# Designing a minibinder for a HicB-like antitoxin domain

The target is a HicB-like antitoxin domain-containing protein from the Parcubacteria group.

Target sequence: MISFPSIKLTVNFIKDRKQVVAYSPALDISTVGKSEKHAKKRFQELVHIFLKDISERNVVAEVLTELGWRKITAPNRKSTWMPPDVHSINLKIPMVA

Starting binder sequence: MITKKELKEEAEKLLSKTKDQKIRSKALQLMVQLSEGSDEPATDDQIDFYDEIVREYLKSLRQ

Computed backbone of the complex, before any changes:
């Protein structure tokens, strides 16, 4: 049984008029809520059912590898999954005038 | 009019029909949006999302 304890994931929150979108680049999943708090709650539910689904189908390695995760084996032969590196850069974007 | 409960049930049927992870991920995303207010009407955006998933599912059957 694969366990996913306390792994920090970047979640982007995008406000759009009357709703907030929550998106994880590491898992490529999203949800929407009425507020950031609501979207966060729904996102936590989504991560849970997403991981449960791939675990029950025995495709965790296939799915996470496709998403850019890396399996790391420590010297004591314990294995864990590390999310892909995600970071932001500042870019000048041409604006339409 | 389709309710959130009915649309969630349709998304669950897709999970029973496919092993395609992209389609399954979208179905799970839709199901979370439909988890409360089950007798309320599904929104047009939710129905459109479901229709997109079905089109992708049907396309996947040709490959």
């Amino acid at each position: 049984m694969i366990s996913f304890p306390s792994i920090k994931l970047t979640v982007n929150f995008i406000k759009d008029r009357k709703q907030v979108v929550a998106y994880s680049p590491a898992l490529d999943i999203s949800t929407v809520g009425k507020s950031e708090k609501h979207a966060k709650k729904r996102f936590q539910e989504l991560v849970h059912i997403f991981l449960k689904d791939i675990s029950e189908r025995n495709v965790v390695a296939e799915v996470l590898t496709e998403l850019g995760w890396r399996k790391i084996t420590a010297p004591n032969r314990k294995s864990t999954w590390m999310p892909p590196d995600v970071h932001s850069i500042n870019l000048k974007i041409p604006m339409v005038a | 009019m389709i309710t959130k409960k009915e649309l969630k049930e349709e998304a669950e049927k897709l999970l029973s029909k496919t092993k395609d992870q992209k389609i399954r991920s979208k179905a799970l995303q839709l199901m979370v949006q439909l988890s409360e207010g089950s007798d309320e009407p599904a929104t047009d955006d939710q129905i459109d999302f479901y229709d997109e998933i079905v089109r992708e599912y049907l396309k996947s059957l040709r490959q």

All structures and binding effects here are computed, and only experiments could confirm them.

## Helix 2 and its partners

Trial 1. Would you keep or drop Q33M, a substitution in the binder's helix 2?

Result: Either way; predicted binding hardly shifts, so the starting design stays. Like glutamine, methionine rests against target V32, and its backbone hydrogen-bonds to target R42. The glutamine's amide appears to add little.

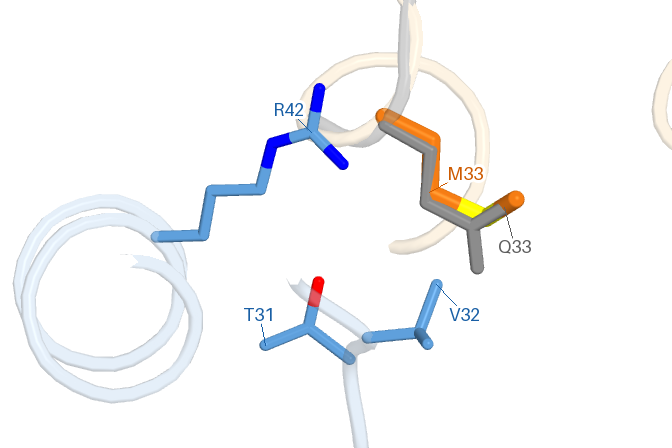
Q33M with target T31, V32 and R42, showing the old side chain in gray, the new one in orange and target residues in blue. The close-ups each come from a single predicted structure, whose polar contacts are dashed; a bond that most other predictions lack is treated as absent in the text.

Trial 2. Can you order S25A+Q33E without worrying about losing binding?

Result: Yes, binding is predicted to improve, and this becomes the best design so far. Binder A25 nestles against target F50, which serine only grazes. Binder E33 adds hydrogen bonds to target T31 and the target's V32 backbone, and packs against target R42, whose charge complements its own. Binder Q29 trades target I29 for T31 and loses a hydrogen bond to target S30. Either substitution could explain the gain.

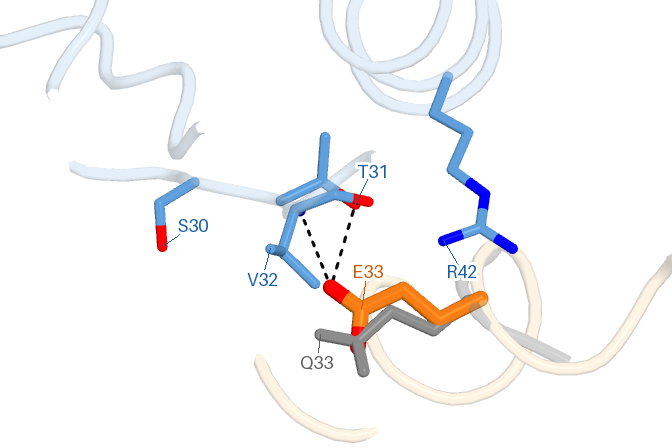
Q33E with target S30, T31, V32 and R42.

Trial 3. True or false: the R24L variant and the best design so far bind about equally?

Result: False; the variant is predicted to bind far worse, with no reliable placement on the target. Binder R24, on helix 2, forms a salt bridge with target D53 and lies against target R57 despite their like charges. Leucine cannot make that bridge, which probably anchors the helix.

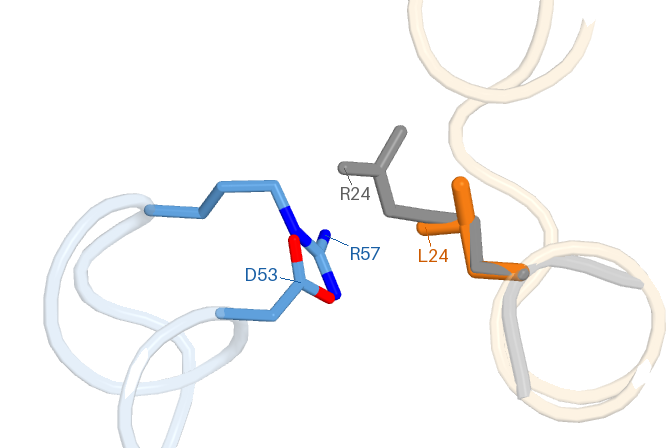
R24L, overlaid on the earlier design's pose, with target D53 and R57.

Trial 4. Will Q29N+V32I let the binder engage the target more strongly?

Result: No, far less strongly in the prediction, which leaves the binding position uncertain. Binder Q29 normally hydrogen-bonds to the target's S30 backbone, while binder V32 sits among target R42, E45, L46 and I49. Asparagine may fall short, or isoleucine may crowd a snug site.

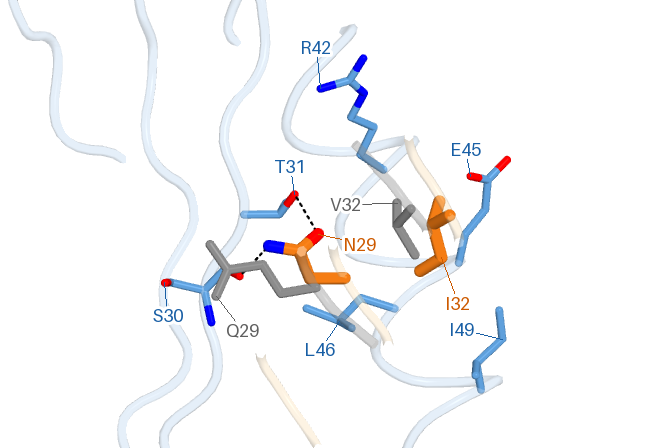
Q29N+V32I with target S30, T31, R42, E45, L46 and I49.

## The ends of helix 2 and the flanking loops

Trial 5. Would you keep the S35W variant or drop it?

Result: Drop it; predicted binding suffers. Binder S35, at the end of helix 2, only brushes target E45, and tryptophan finds no lasting partner. Binder E33 also loses its hydrogen bonds to the target's strand, so the large ring may unsettle its neighbours.

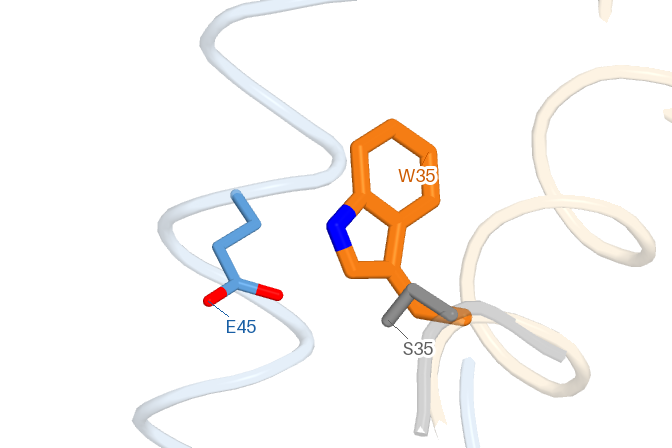
S35W with target E45.

Trial 6. Can you order K19D without risking weaker binding?

Result: Yes, predicted binding improves, and K19D joins S25A+Q33E in the best design so far. In the loop before helix 2, lysine and aspartate alike make only glancing contact with target R57, so contacts do not explain the gain. A negative charge near that arginine may be more favorable than a positive one.

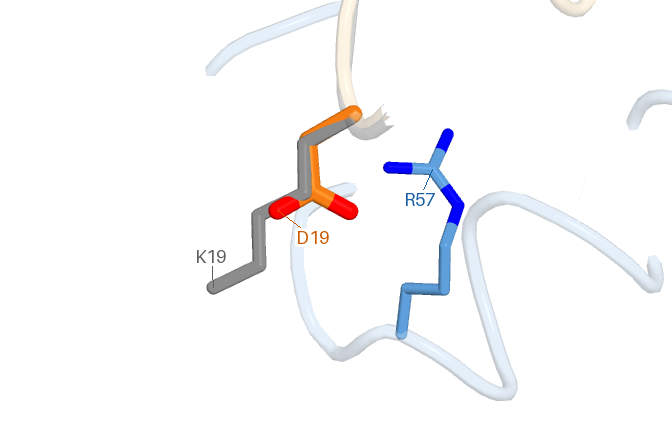
K19D with target R57.

Trial 7. True or false: D19Q+R24D leaves binding about the same?

Result: False; computed binding is far worse, and no convincing pose emerges. Binder position 19 loses its charge near target R57, while position 24 replaces its salt bridge to target D53 with a like charge. Given R24L, losing the arginine could be enough, though the substitutions are not separated here.

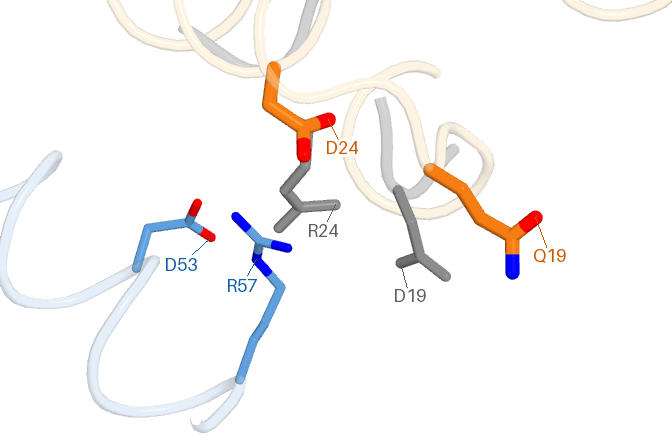
D19Q+R24D, overlaid on the earlier design's pose, with target D53 and R57.

Trial 8. Will E33A strengthen the binder's hold?

Result: No, the predicted hold is weaker. Alanine gives up glutamate's hydrogen bonds to the target's strand and scarcely reaches target R42. Binder Q29 also slips off target S30 and T31. This single substitution shows that glutamate contributes to the modelled binding, probably through its reach and charge.

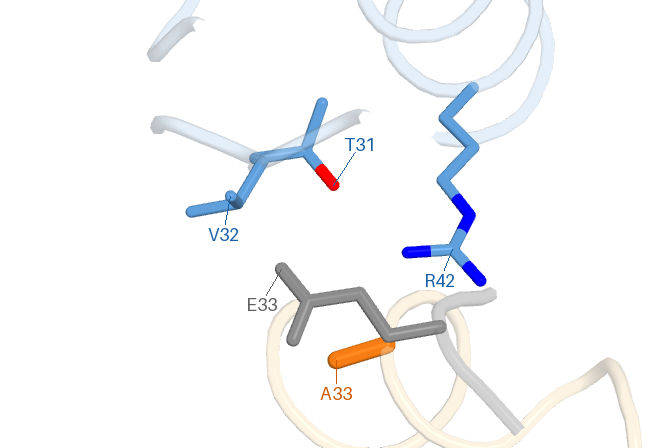
E33A with target T31, V32 and R42.

Trial 9. Would you keep A25N or drop it?

Result: Either way; predicted binding holds level, and A25 stays. Asparagine still meets target F50 and also reaches target I29. Binder Q21 gains a hydrogen bond to target D53, and the backbone of binder D19 gains one to target R57, but binder Q29 leaves target L46. Position 25 apparently accepts a modest polar side chain.

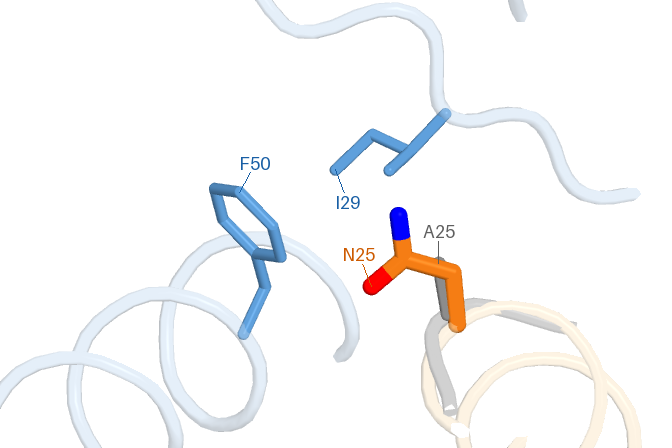
A25N with target I29 and F50.

Trial 10. Is E36A safe to order without losing binding?

Result: No, binding is expected to drop. Binder E36, in the loop after helix 2, hydrogen-bonds to target H38 and forms a salt bridge with target R42. Alanine keeps no steady contact, suggesting that an acid helps fasten this edge of the interface.

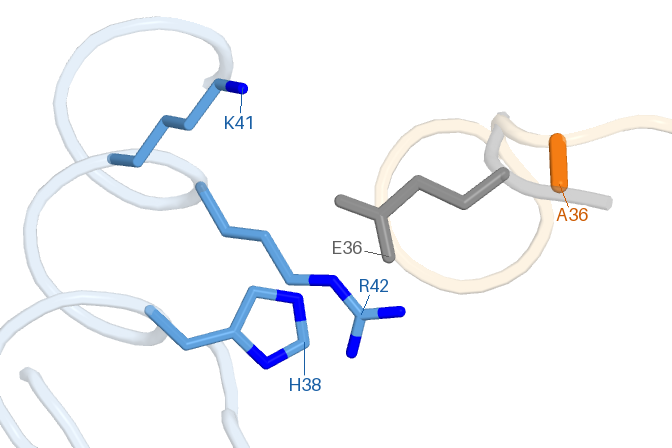
E36A with target H38, K41 and R42.

## The face toward target I49, F50 and V63

Trial 11. True or false: the Q21I+L28F variant binds about as well as the best design so far?

Result: False; it is predicted to bind worse. Early in helix 2, binder Q21 hydrogen-bonds to target R57 and touches target V63. Isoleucine exchanges that bond for nonpolar contact with target F50 and I54. Binder F28 keeps leucine's partners, target I49 and D53, but binder Q29 and V32 lose some packing. The ring may wedge the surfaces apart, though neither substitution is tested alone.

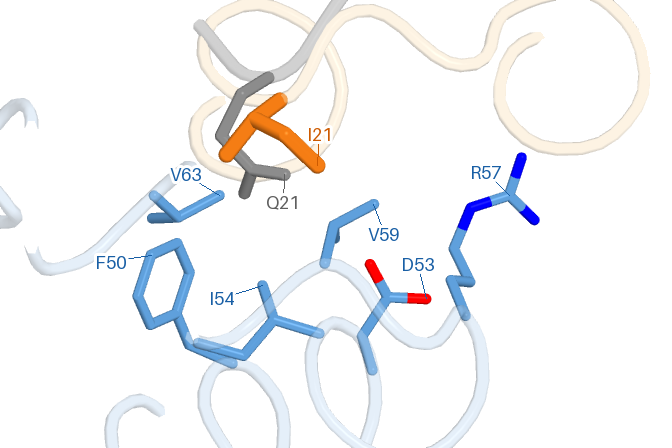
Q21I with target F50, D53, I54, R57, V59 and V63.

Trial 12. Will Q21I+D51K make the binder engage more strongly?

Result: No, about as strongly by prediction, so neither is adopted. Binder I21 rests on target F50 and V63, perhaps offsetting the lost hydrogen bond to target R57. Binder position 51, on helix 3, has no lasting target contact with either charge.

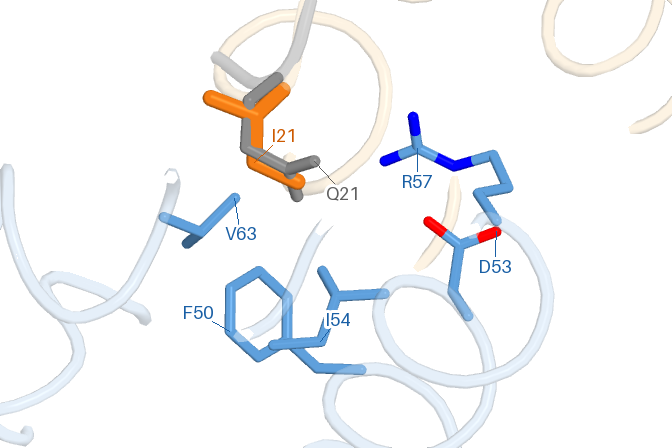
Q21I with target F50, D53, I54, R57 and V63.

Trial 13. Would you keep or drop Q21I+S38P?

Result: Either way; computed binding is much the same, and the best design so far stands. Binder I21 again meets target F50 and V63, while loop position 38 stays off the target. Binder E33 loses its hydrogen bonds and binder E36 gains packing against target R42, so those bonds alone cannot explain glutamate's value at position 33.

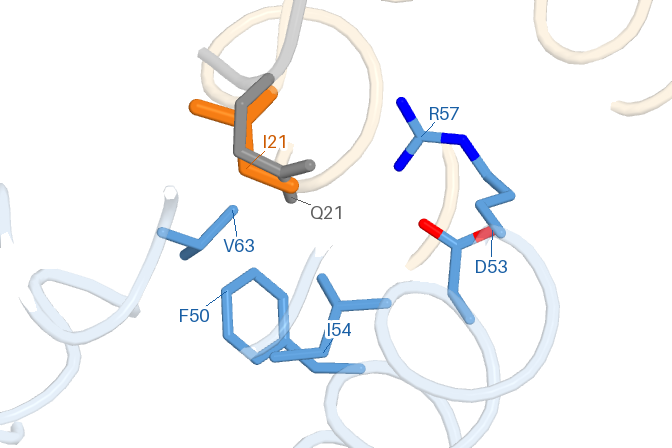
Q21I with target F50, D53, I54, R57 and V63.

## Along the contact face of helix 2

Trial 14. Can you order Q29W without fear of losing binding?

Result: No, predicted binding falls sharply, and the binder shifts. Tryptophan abandons glutamine's contacts with target S30 and T31 and lies among target R42, E45, L46 and I49, hydrogen-bonding to E45. It seems to displace binder V32, which loses target R42 and E45. Binder Q21 also loses its bond to target R57, and a new salt bridge from binder K22 to target D28 does not compensate.

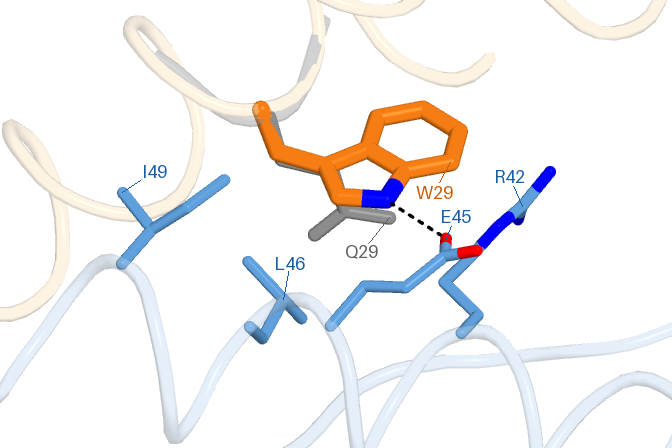
Q29W with target R42, E45, L46 and I49, the earlier binder overlaid on the variant's pose.

Trial 15. True or false: L28A+E33K binds about as well as the best design so far?

Result: False; predicted binding is far worse, with no dependable pose. Alanine shortens the binder side chain that covers target I49 and D53, and lysine would put a positive charge beside target R42. Lost packing, repulsion or both could be responsible.

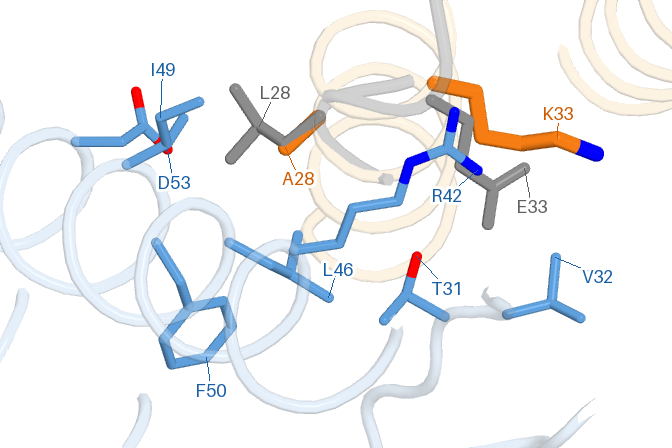
L28A+E33K with target T31, V32, R42, L46, I49, F50 and D53.

Trial 16. Will Q21F+E33Q tighten binding?

Result: No, modelled binding is far weaker. Binder F21 spreads over target F50, V63, E66 and L67, and binder K22 gains a salt bridge to target E66. However, position 21 loses its hydrogen bond to target R57, and binder Q33 lacks glutamate's charge and hydrogen bonds to the strand. Added contacts do not guarantee a better fit.

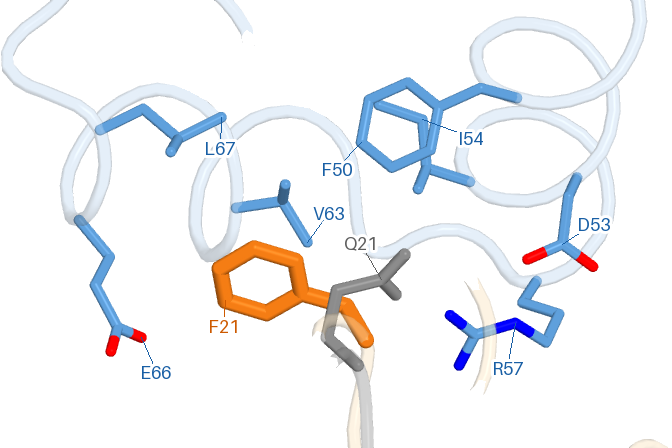
Q21F with target F50, D53, I54, R57, V63, E66 and L67.

Trial 17. Would you keep A25S+E33Q or drop it?

Result: Drop it; predicted binding declines. This reverses trial 2 while retaining D19. Binder S25 only skims target F50, and binder Q33 makes no hydrogen bonds to the strand. The decline is smaller than in trial 16, which shares E33Q, suggesting that F21 adds harm there.

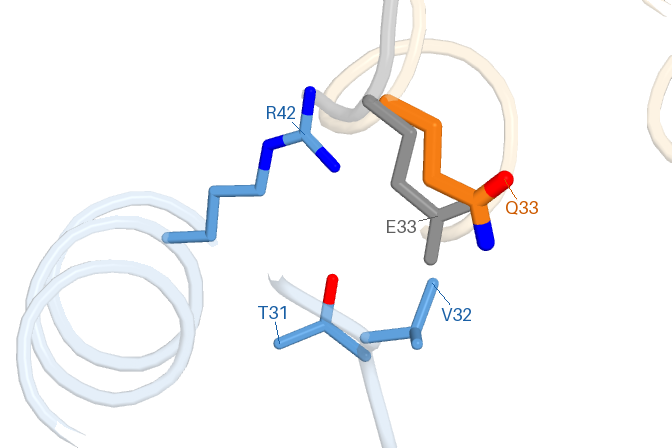
E33Q with target T31, V32 and R42.

Trial 18. Can you order Q21I+A27L and expect binding to hold?

Result: No, a large loss is predicted. Binder I21 touches target F50, I54 and V63, while position 27 on helix 2 has no steady target contact before or after. The contacts offer no clear explanation. Since Q21I is tolerated in trials 12 and 13, leucine is the likelier cause, perhaps by disturbing the binder's own packing.

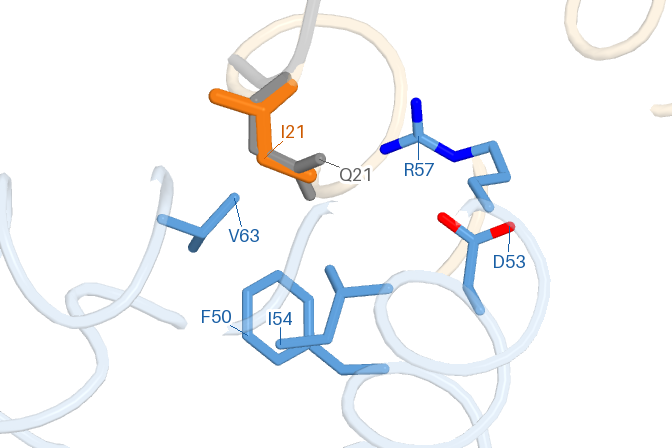
Q21I with target F50, D53, I54, R57 and V63.

Trial 19. True or false: L28V+E36Y leaves binding about equal?

Result: False; predicted binding is far worse. The shorter binder V28 keeps target I49 but loses D53. Binder Y36 leans on target R42 without glutamate's salt bridge or its hydrogen bond to target H38. Binder V32 also loses target I49. Both substitutions plausibly contribute.

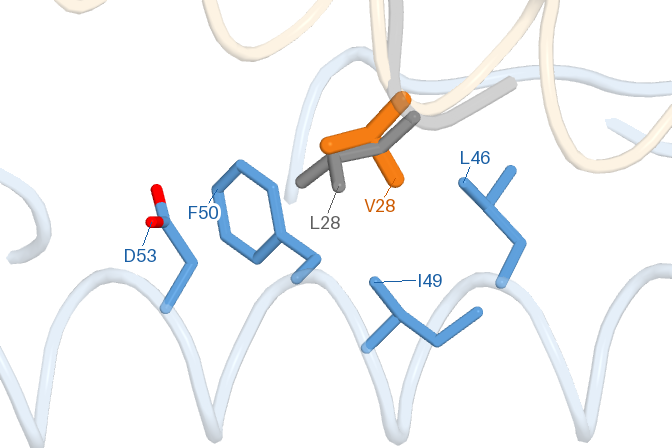
L28V with target L46, I49, F50 and D53.

## The whole interface

The best design overall comes from trial 6 and carries K19D+S25A+Q33E. It is predicted to bind far better than the start, with a confidently modelled interface.

Final binder sequence: MITKKELKEEAEKLLSKTDDQKIRAKALQLMVELSEGSDEPATDDQIDFYDEIVREYLKSLRQ

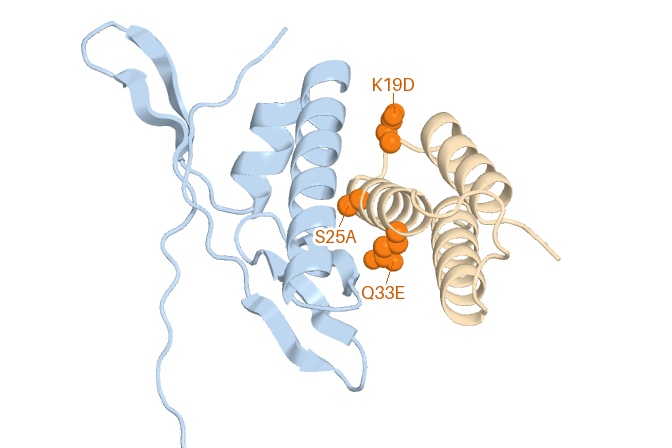
The final complex, with the target pale blue, the binder pale orange and side chains that differ from the start as orange spheres.

The predictions favor a binder whose helix 2 carries the interface, with complementary charges at either end. At one end they favor binder R24 paired with target D53, and aspartate over lysine at binder position 19, near target R57. At the other they favor binder E33 by target T31, V32 and R42, and binder E36 by target H38 and R42.

Between these, the favored side chains are modest in size: binder A25 or N25 against target F50, L28 against target I49 and D53, Q29 reaching the target's S30 backbone, and V32 against target L46 and I49. The evidence for binder L28 and V32 comes only from paired substitutions. Binder position 21 appears to accept glutamine or isoleucine.

The predictions argue against removing binder R24, E33 or E36 and against tryptophan at binder positions 29 or 35. Less certainly, they disfavor phenylalanine at binder positions 21 or 28, shortening L28, and enlarging A27.